# Tuning a nanobody against a blue-light sensor

A protein surface that mixes exposed hydrophobic side chains with charged and polar groups poses a double problem: a binder must cover the greasy parts without stranding the polar ones. The site here, on a Flavobacteriaceae protein of the sensors of blue-light using FAD family, presented a helical face of methionine and leucines, bordered by acidic residues and adjoining strands and loops.

Target sequence: MYTLTYESTATNTVQGIEMEELLEKARFNNQRDGITGCLIYYNGGFVQLLEGDKKKIEALYVKIKEDDRHKNVTLFSDDEISKRTFPNWGMAYYPINENHATKYEFEQFRRNLSMLSDLVEPTSSTAKQFWKKIKNLISDPPL

Starting nanobody: DVQLVESGGGLVQPGGSLRLSCAASESIAGIQFMAWYRQGPGEQRELVAVIASNGKASYADSVKGRFTISRDNAKNMVYLLMSNLRPEDTAVYYCNRFQYGPWGQGTQVTVSS

The predicted pose of the binder on its target:
Amino acid sequence: MYTLTYESTATNTVQGIEMEELLEKARFNNQRDGITGCLIYYNGGFVQLLEGDKKKIEALYVKIKEDDRHKNVTLFSDDEISKRTFPNWGMAYYPINENHATKYEFEQFRRNLSMLSDLVEPTSSTAKQFWKKIKNLISDPPL
Amino acid sequence: DVQLVESGGGLVQPGGSLRLSCAASESIAGIQFMAWYRQGPGEQRELVAVIASNGKASYADSVKGRFTISRDNAKNMVYLLMSNLRPEDTAVYYCNRFQYGPWGQGTQVTVSS
């Protein structure tokens, strides 16, 4: 199996309904293709981990780079793996209102993501780098 | 479409205990994270506890050491054992998949001195 993690910058703020529709389509396609992982949307940026068959992951990543909902897609790491970090379809997590989220909403987001990180044991160097990036993101206060 | 029904709430004195139950309409064995949330009067819903399919759990700081989340995949049940309850724990409690949108009716917990 293969895994990769990347970051990118959203070209527009993703709203709750649009995020829910995006997630539903992604769950369907990834379940069909045996792809698992985690997608984090925070402060106008995406960070994603993908796990599955190498050819399917590489094909998906080409589509991801061509997607106009984000830009500056930067691959952090990739590995060959024998065990998934997210053996079920993982989660997408985002603040409820990214445009005007309160300090309270961002603090809840940070706490919830920290709680999740306690439960997930990385199975690869790539998964470790994914969580390292996430921990760095939640250490900085939102502007 | 998994439907979730919360139960076991009630009125309890400070220092008391309750066990909340969450019955799922479908198998939860394939759901990696199940969670309990709560919403106090005039407050936003907040995450209280989350449990992975392997039984590992994490807790909000406000309930750590007092609450225990558990899951029984064979019975499609999730539980929240609450002990040493405080007035601040008064809320409607909801069971759900972590980061899933639809909510049930919840179960009311009232801690009254």

All structures and binding outcomes here were computational predictions, and none was measured experimentally. Residues are numbered sequentially along each chain, not by an antibody scheme. Every mutation was in the nanobody, and each variant was built on and compared with the incumbent, the best design up to that point.

## 1. V50I and Q99W

Predicted binding was improved by V50I in CDR2 together with Q99W in CDR3. V50 had rested on target M115 and L119, and the larger isoleucine also reached L116. Q99 had lain against target Y93, whereas tryptophan spread across C38, G90, M91, A92 and L116. Binder Q32 also gained contact with target P87.

Both mutations plausibly buried more nonpolar surface, though this variant could not separate their contributions. The pair was carried forward in the new incumbent.

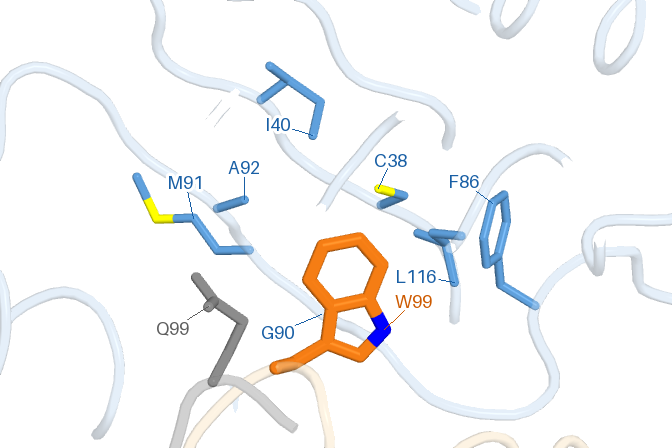
Q99W, with the old side chain in gray, the new one in orange and target residues in blue, including C38, G90, M91, A92 and L116. Throughout, dashed lines are the polar contacts of just the one model drawn; a bond that most other predictions lack is treated as absent in the text.

## 2. Y100W

With Y100W in CDR3, predicted binding was essentially unchanged. Tryptophan lay against target R27 as tyrosine had. Either flat ring can cover an arginine side chain, and the larger one found no further partner. The incumbent stood.

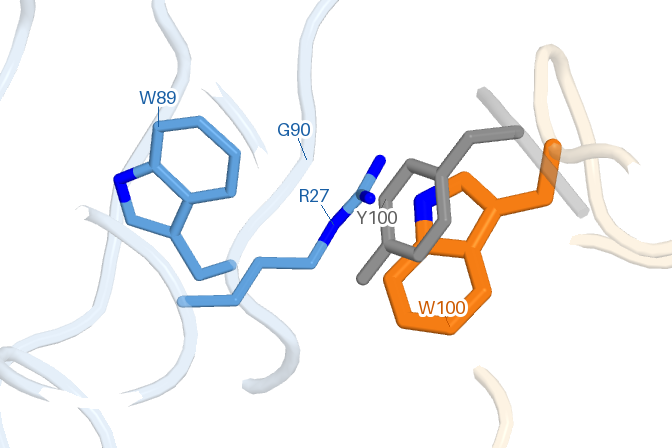
Y100W beside target R27, W89 and G90.

## 3. F98Y

F98Y, also in CDR3, left predicted binding about the same. Phenylalanine had contacted target N112 and L116; tyrosine retained L116 and hydrogen-bonded to the N112 backbone. The new bond may only have repaid the cost of taking a hydroxyl out of water. F98 was retained.

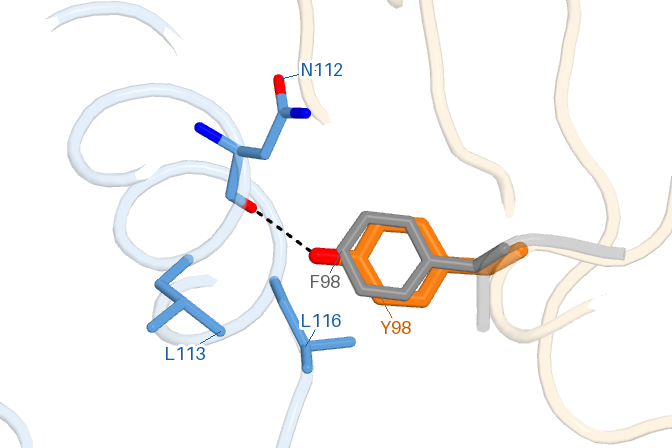
F98Y with target N112, L113 and L116.

## 4. Y59F

Y59F in CDR2 was computed to be favorable. Both rings only grazed target M115, and binder K56 and S58 lost their hydrogen bonds to target D118, so the contacts did not explain the gain. This variant became the incumbent.

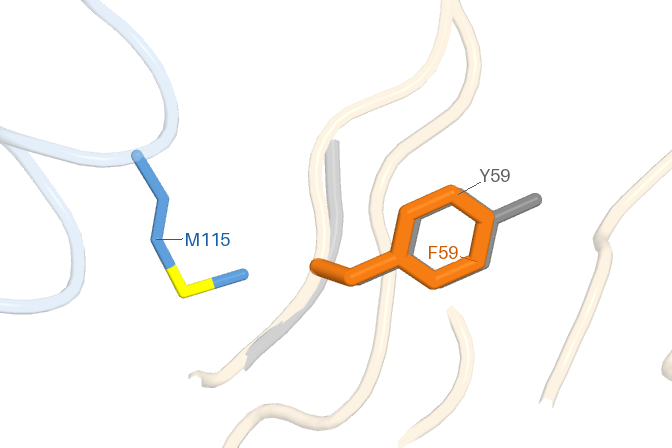
Y59F near target M115.

## 5. Y100T

Predicted binding was reduced by Y100T. Unlike tyrosine, which covered target R27, threonine made no lasting contact. Binder I50 also lost target L116, although S58 regained its bond to D118. Given that tryptophan was tolerated, the result suggested a need for a large ring here. Y100 stayed.

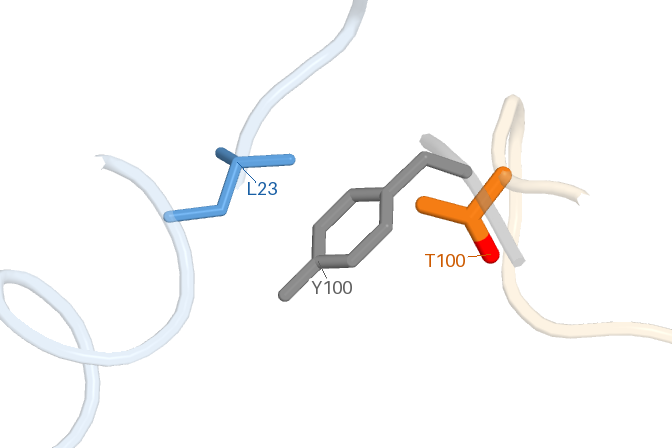
Y100T near target L23, with the old binder superimposed on the new pose.

## 6. I50V and W99M

Combining I50V with W99M was computed to be strongly unfavorable. Valine held only target L119, giving up M115 and L116. Methionine contacted target W89 and Y93 in place of the broad patch that tryptophan had covered, which in the incumbent included F86. The salt bridge from binder K56 to target E121 also disappeared. Shrinking two hydrophobic side chains probably loosened the fit, and neither mutation was kept.

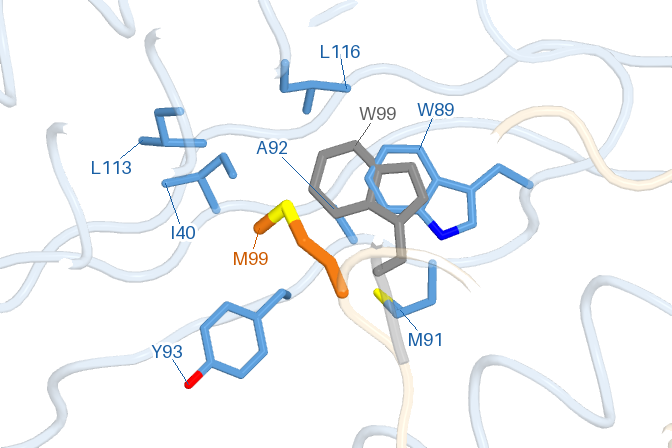
W99M among target residues including W89, M91, A92, Y93 and L116.

## 7. F33L and N54L

F33L in CDR1 with N54L in CDR2 sharply reduced predicted binding. F33 had covered target L116 and L119, and N54 had hydrogen-bonded to E121. Leucine offers less surface than the ring and cannot replace the amide's bond, but the variant could not be placed reliably on the target, so the cause remained uncertain. The incumbent was kept.

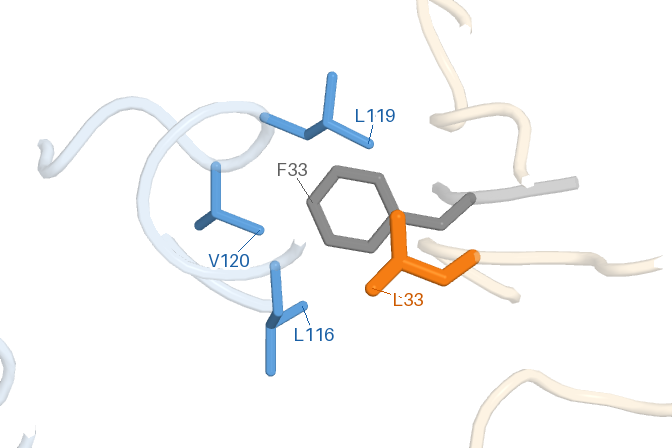
F33L with target L116, L119 and V120.

## 8. W99M

On its own, W99M reduced predicted binding. Methionine again lay on target W89 and Y93, abandoning C38, F86, G90, M91, A92 and L116. New contacts from binder F33 and F98 to target W89 did not compensate.

This isolated the value of W99, whose broad, rigid ring apparently suited the patch better than a flexible chain. The milder loss than in variant 6 suggested that I50 contributed too. Both stayed.

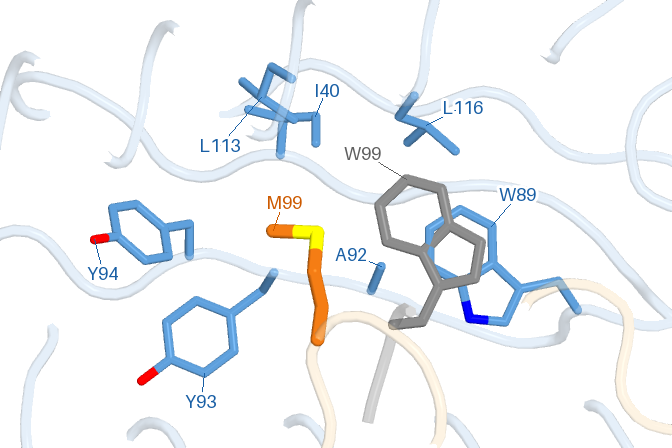
W99M among target residues including I40, W89, A92, Y93 and L116.

## 9. I50G and Y100H

The pairing of I50G and Y100H was computed to be highly unfavorable. Glycine left target M115 and L119 scarcely touched and lost L116, while histidine failed to hold R27. Backbone hydrogen bonds from binder G30 and Q32 to target N88 also vanished. A gap over the hydrophobic helix was a likely cost, but the two effects could not be separated. The variant was dropped.

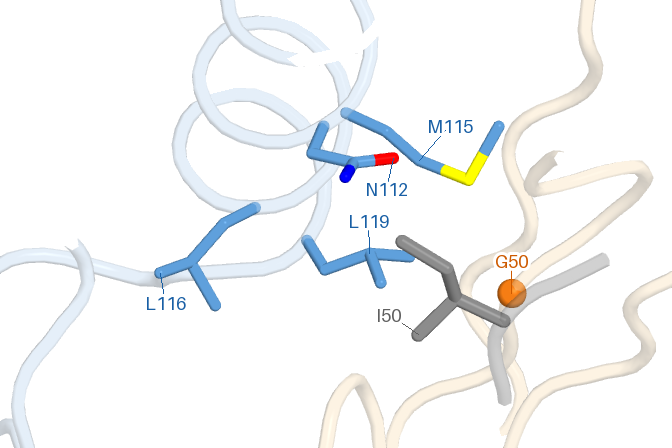
I50G facing target N112, M115, L116 and L119.

## 10. S58D

Predicted binding was greatly reduced by S58D in CDR2. Serine had hydrogen-bonded to the backbone of target M115 while fitting against M115 and L119. Aspartate kept only the L119 contact and brought its negative charge close to target D118. Repulsion and the loss of a hydrogen-bond donor were both plausible causes. S58 remained.

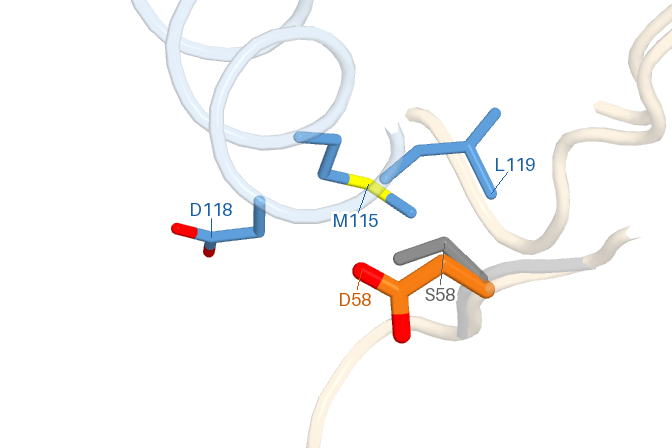
S58D by target M115, D118 and L119, with the old binder superimposed on the new pose.

## 11. I50V and K56M

Together, I50V and K56M in CDR2 greatly reduced predicted binding. Valine kept target M115 and L119 but fell short of L116. Methionine, lacking lysine's charge, lost the salt bridge to target E121 and merely brushed L119. Binder G30 and Q32 again lost their backbone bonds to target N88. Either mutation could have driven the loss, and neither was adopted.

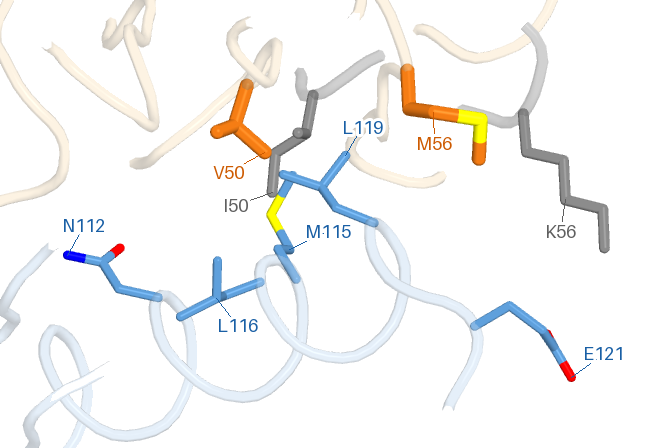
I50V and K56M with target N112, M115, L116, L119 and E121.

## 12. I31Y and Y100R

I31Y in CDR1 plus Y100R was computed to be unfavorable. I31 had only skimmed target N88, and tyrosine found no stable partner. Arginine lost the contact with target R27, perhaps repelled by the like charge, and lightly touched P95. The whole pose shifted, which made it hard to assign the loss to either mutation. The incumbent held.

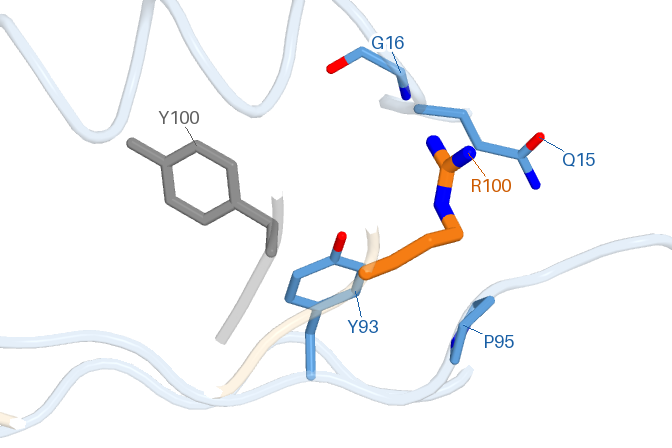
Y100R near target Q15, G16, Y93 and P95, with the old binder superimposed on the new pose.

## 13. S58T and F98I

For S58T with F98I, predicted binding was reduced. Threonine still contacted target M115 and L119 but, despite its hydroxyl, lost the bond to the M115 backbone. Isoleucine lost the ring's contacts with target N112 and L116. Branching near the backbone may have fitted poorly at either position, and both mutations were set aside.

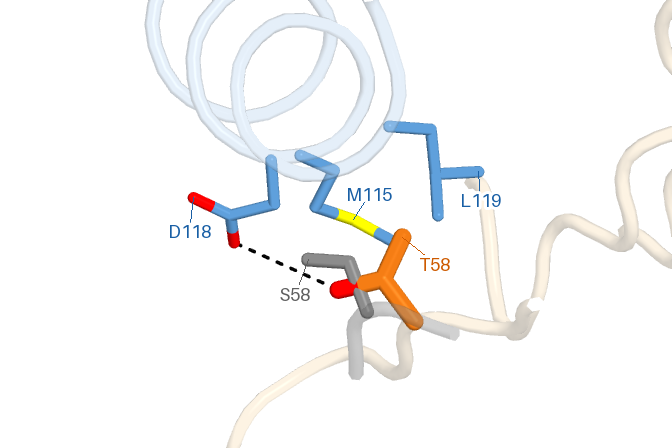
S58T with target M115, D118 and L119.

## 14. F98E

F98E was computed to be strongly unfavorable. Glutamate formed a salt bridge with target R27 but gave up N112 and L116. The pose moved, and binder I50 lost target L116 while K56 lost E121. One new ion pair was apparently a poor exchange for an aromatic ring on the helix. F98 stayed.

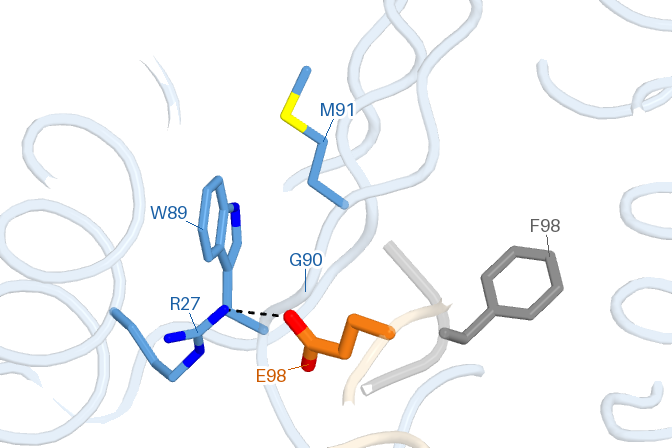
F98E near target R27, W89, G90 and M91, with the old binder superimposed on the new pose.

## 15. F33L and A57V

Predicted binding was much reduced by F33L with A57V in CDR2. Leucine hardly reached target L116 and L119, which phenylalanine had covered, while valine, like alanine, only grazed L119. Binder I50 also lost target L116. As in variant 7, removing the ring accompanied a large loss, though F33L was never tried alone. The incumbent was retained.

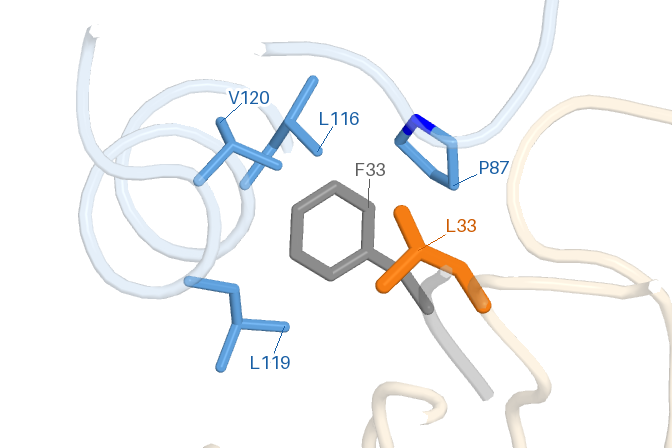
F33L with target P87, L116, L119 and V120.

## 16. S58P

S58P severely reduced predicted binding. No dependable pose emerged, so no new contacts could be read. Proline lacks the hydroxyl that had bonded to the target M115 backbone, and it may also have distorted the nanobody's own backbone. The mutation was discarded.

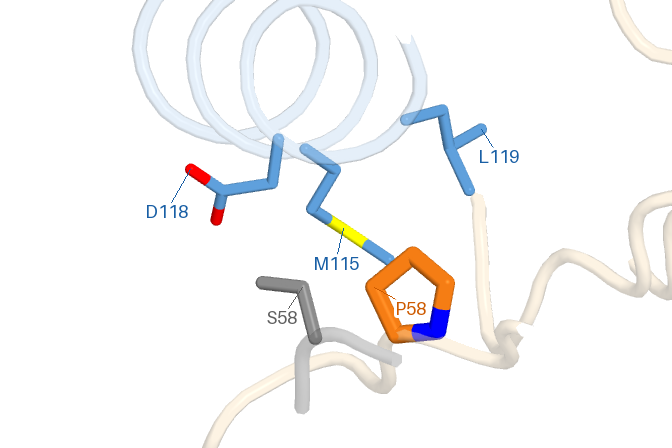
S58P with target M115, D118 and L119.

## What this target wants from a binder

The best design was variant 4, carrying V50I, Y59F and Q99W. Its predicted binding was greatly improved over the start, and its interface was modelled with moderate confidence.

Final nanobody: DVQLVESGGGLVQPGGSLRLSCAASESIAGIQFMAWYRQGPGEQRELVAIIASNGKASFADSVKGRFTISRDNAKNMVYLLMSNLRPEDTAVYYCNRFWYGPWGQGTQVTVSS

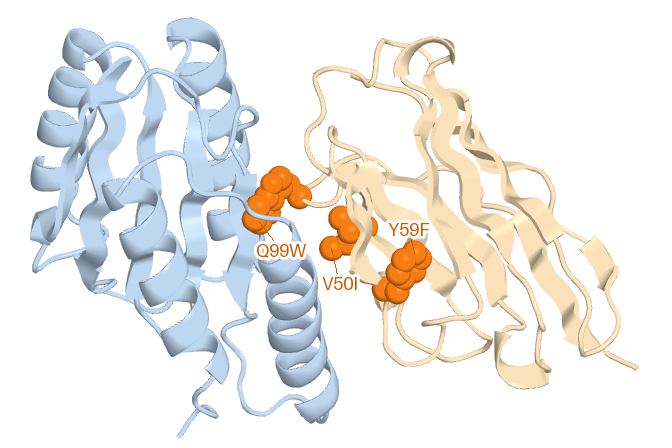
The final complex, with the target in pale blue, the binder in pale orange and side chains that differ from the start as orange spheres.

The predictions favored full hydrophobic coverage of the target helix at M115, L116 and L119. Binder F33, I50 and an aromatic residue at 98 supplied it, supported by framework L47 and A60. They also favored tryptophan at binder position 99, spanning target L116 and the patch around C38, F86 and G90 to A92, and a large ring at 100 against target R27. Phenylalanine was preferred to tyrosine at binder position 59, for reasons that stayed unclear.

Around that core, the predictions favored a small hydrogen-bond donor, serine, at binder position 58. The best model also paired binder N54 and K56 with target E121, and the backbone of binder G30 and Q32 with target N88, although these contacts were not tested in isolation.

The changes to avoid, by these predictions, were smaller side chains in the hydrophobic core, negative charge beside target D118, proline at binder position 58, and trading aromatic contact for a salt bridge at 98.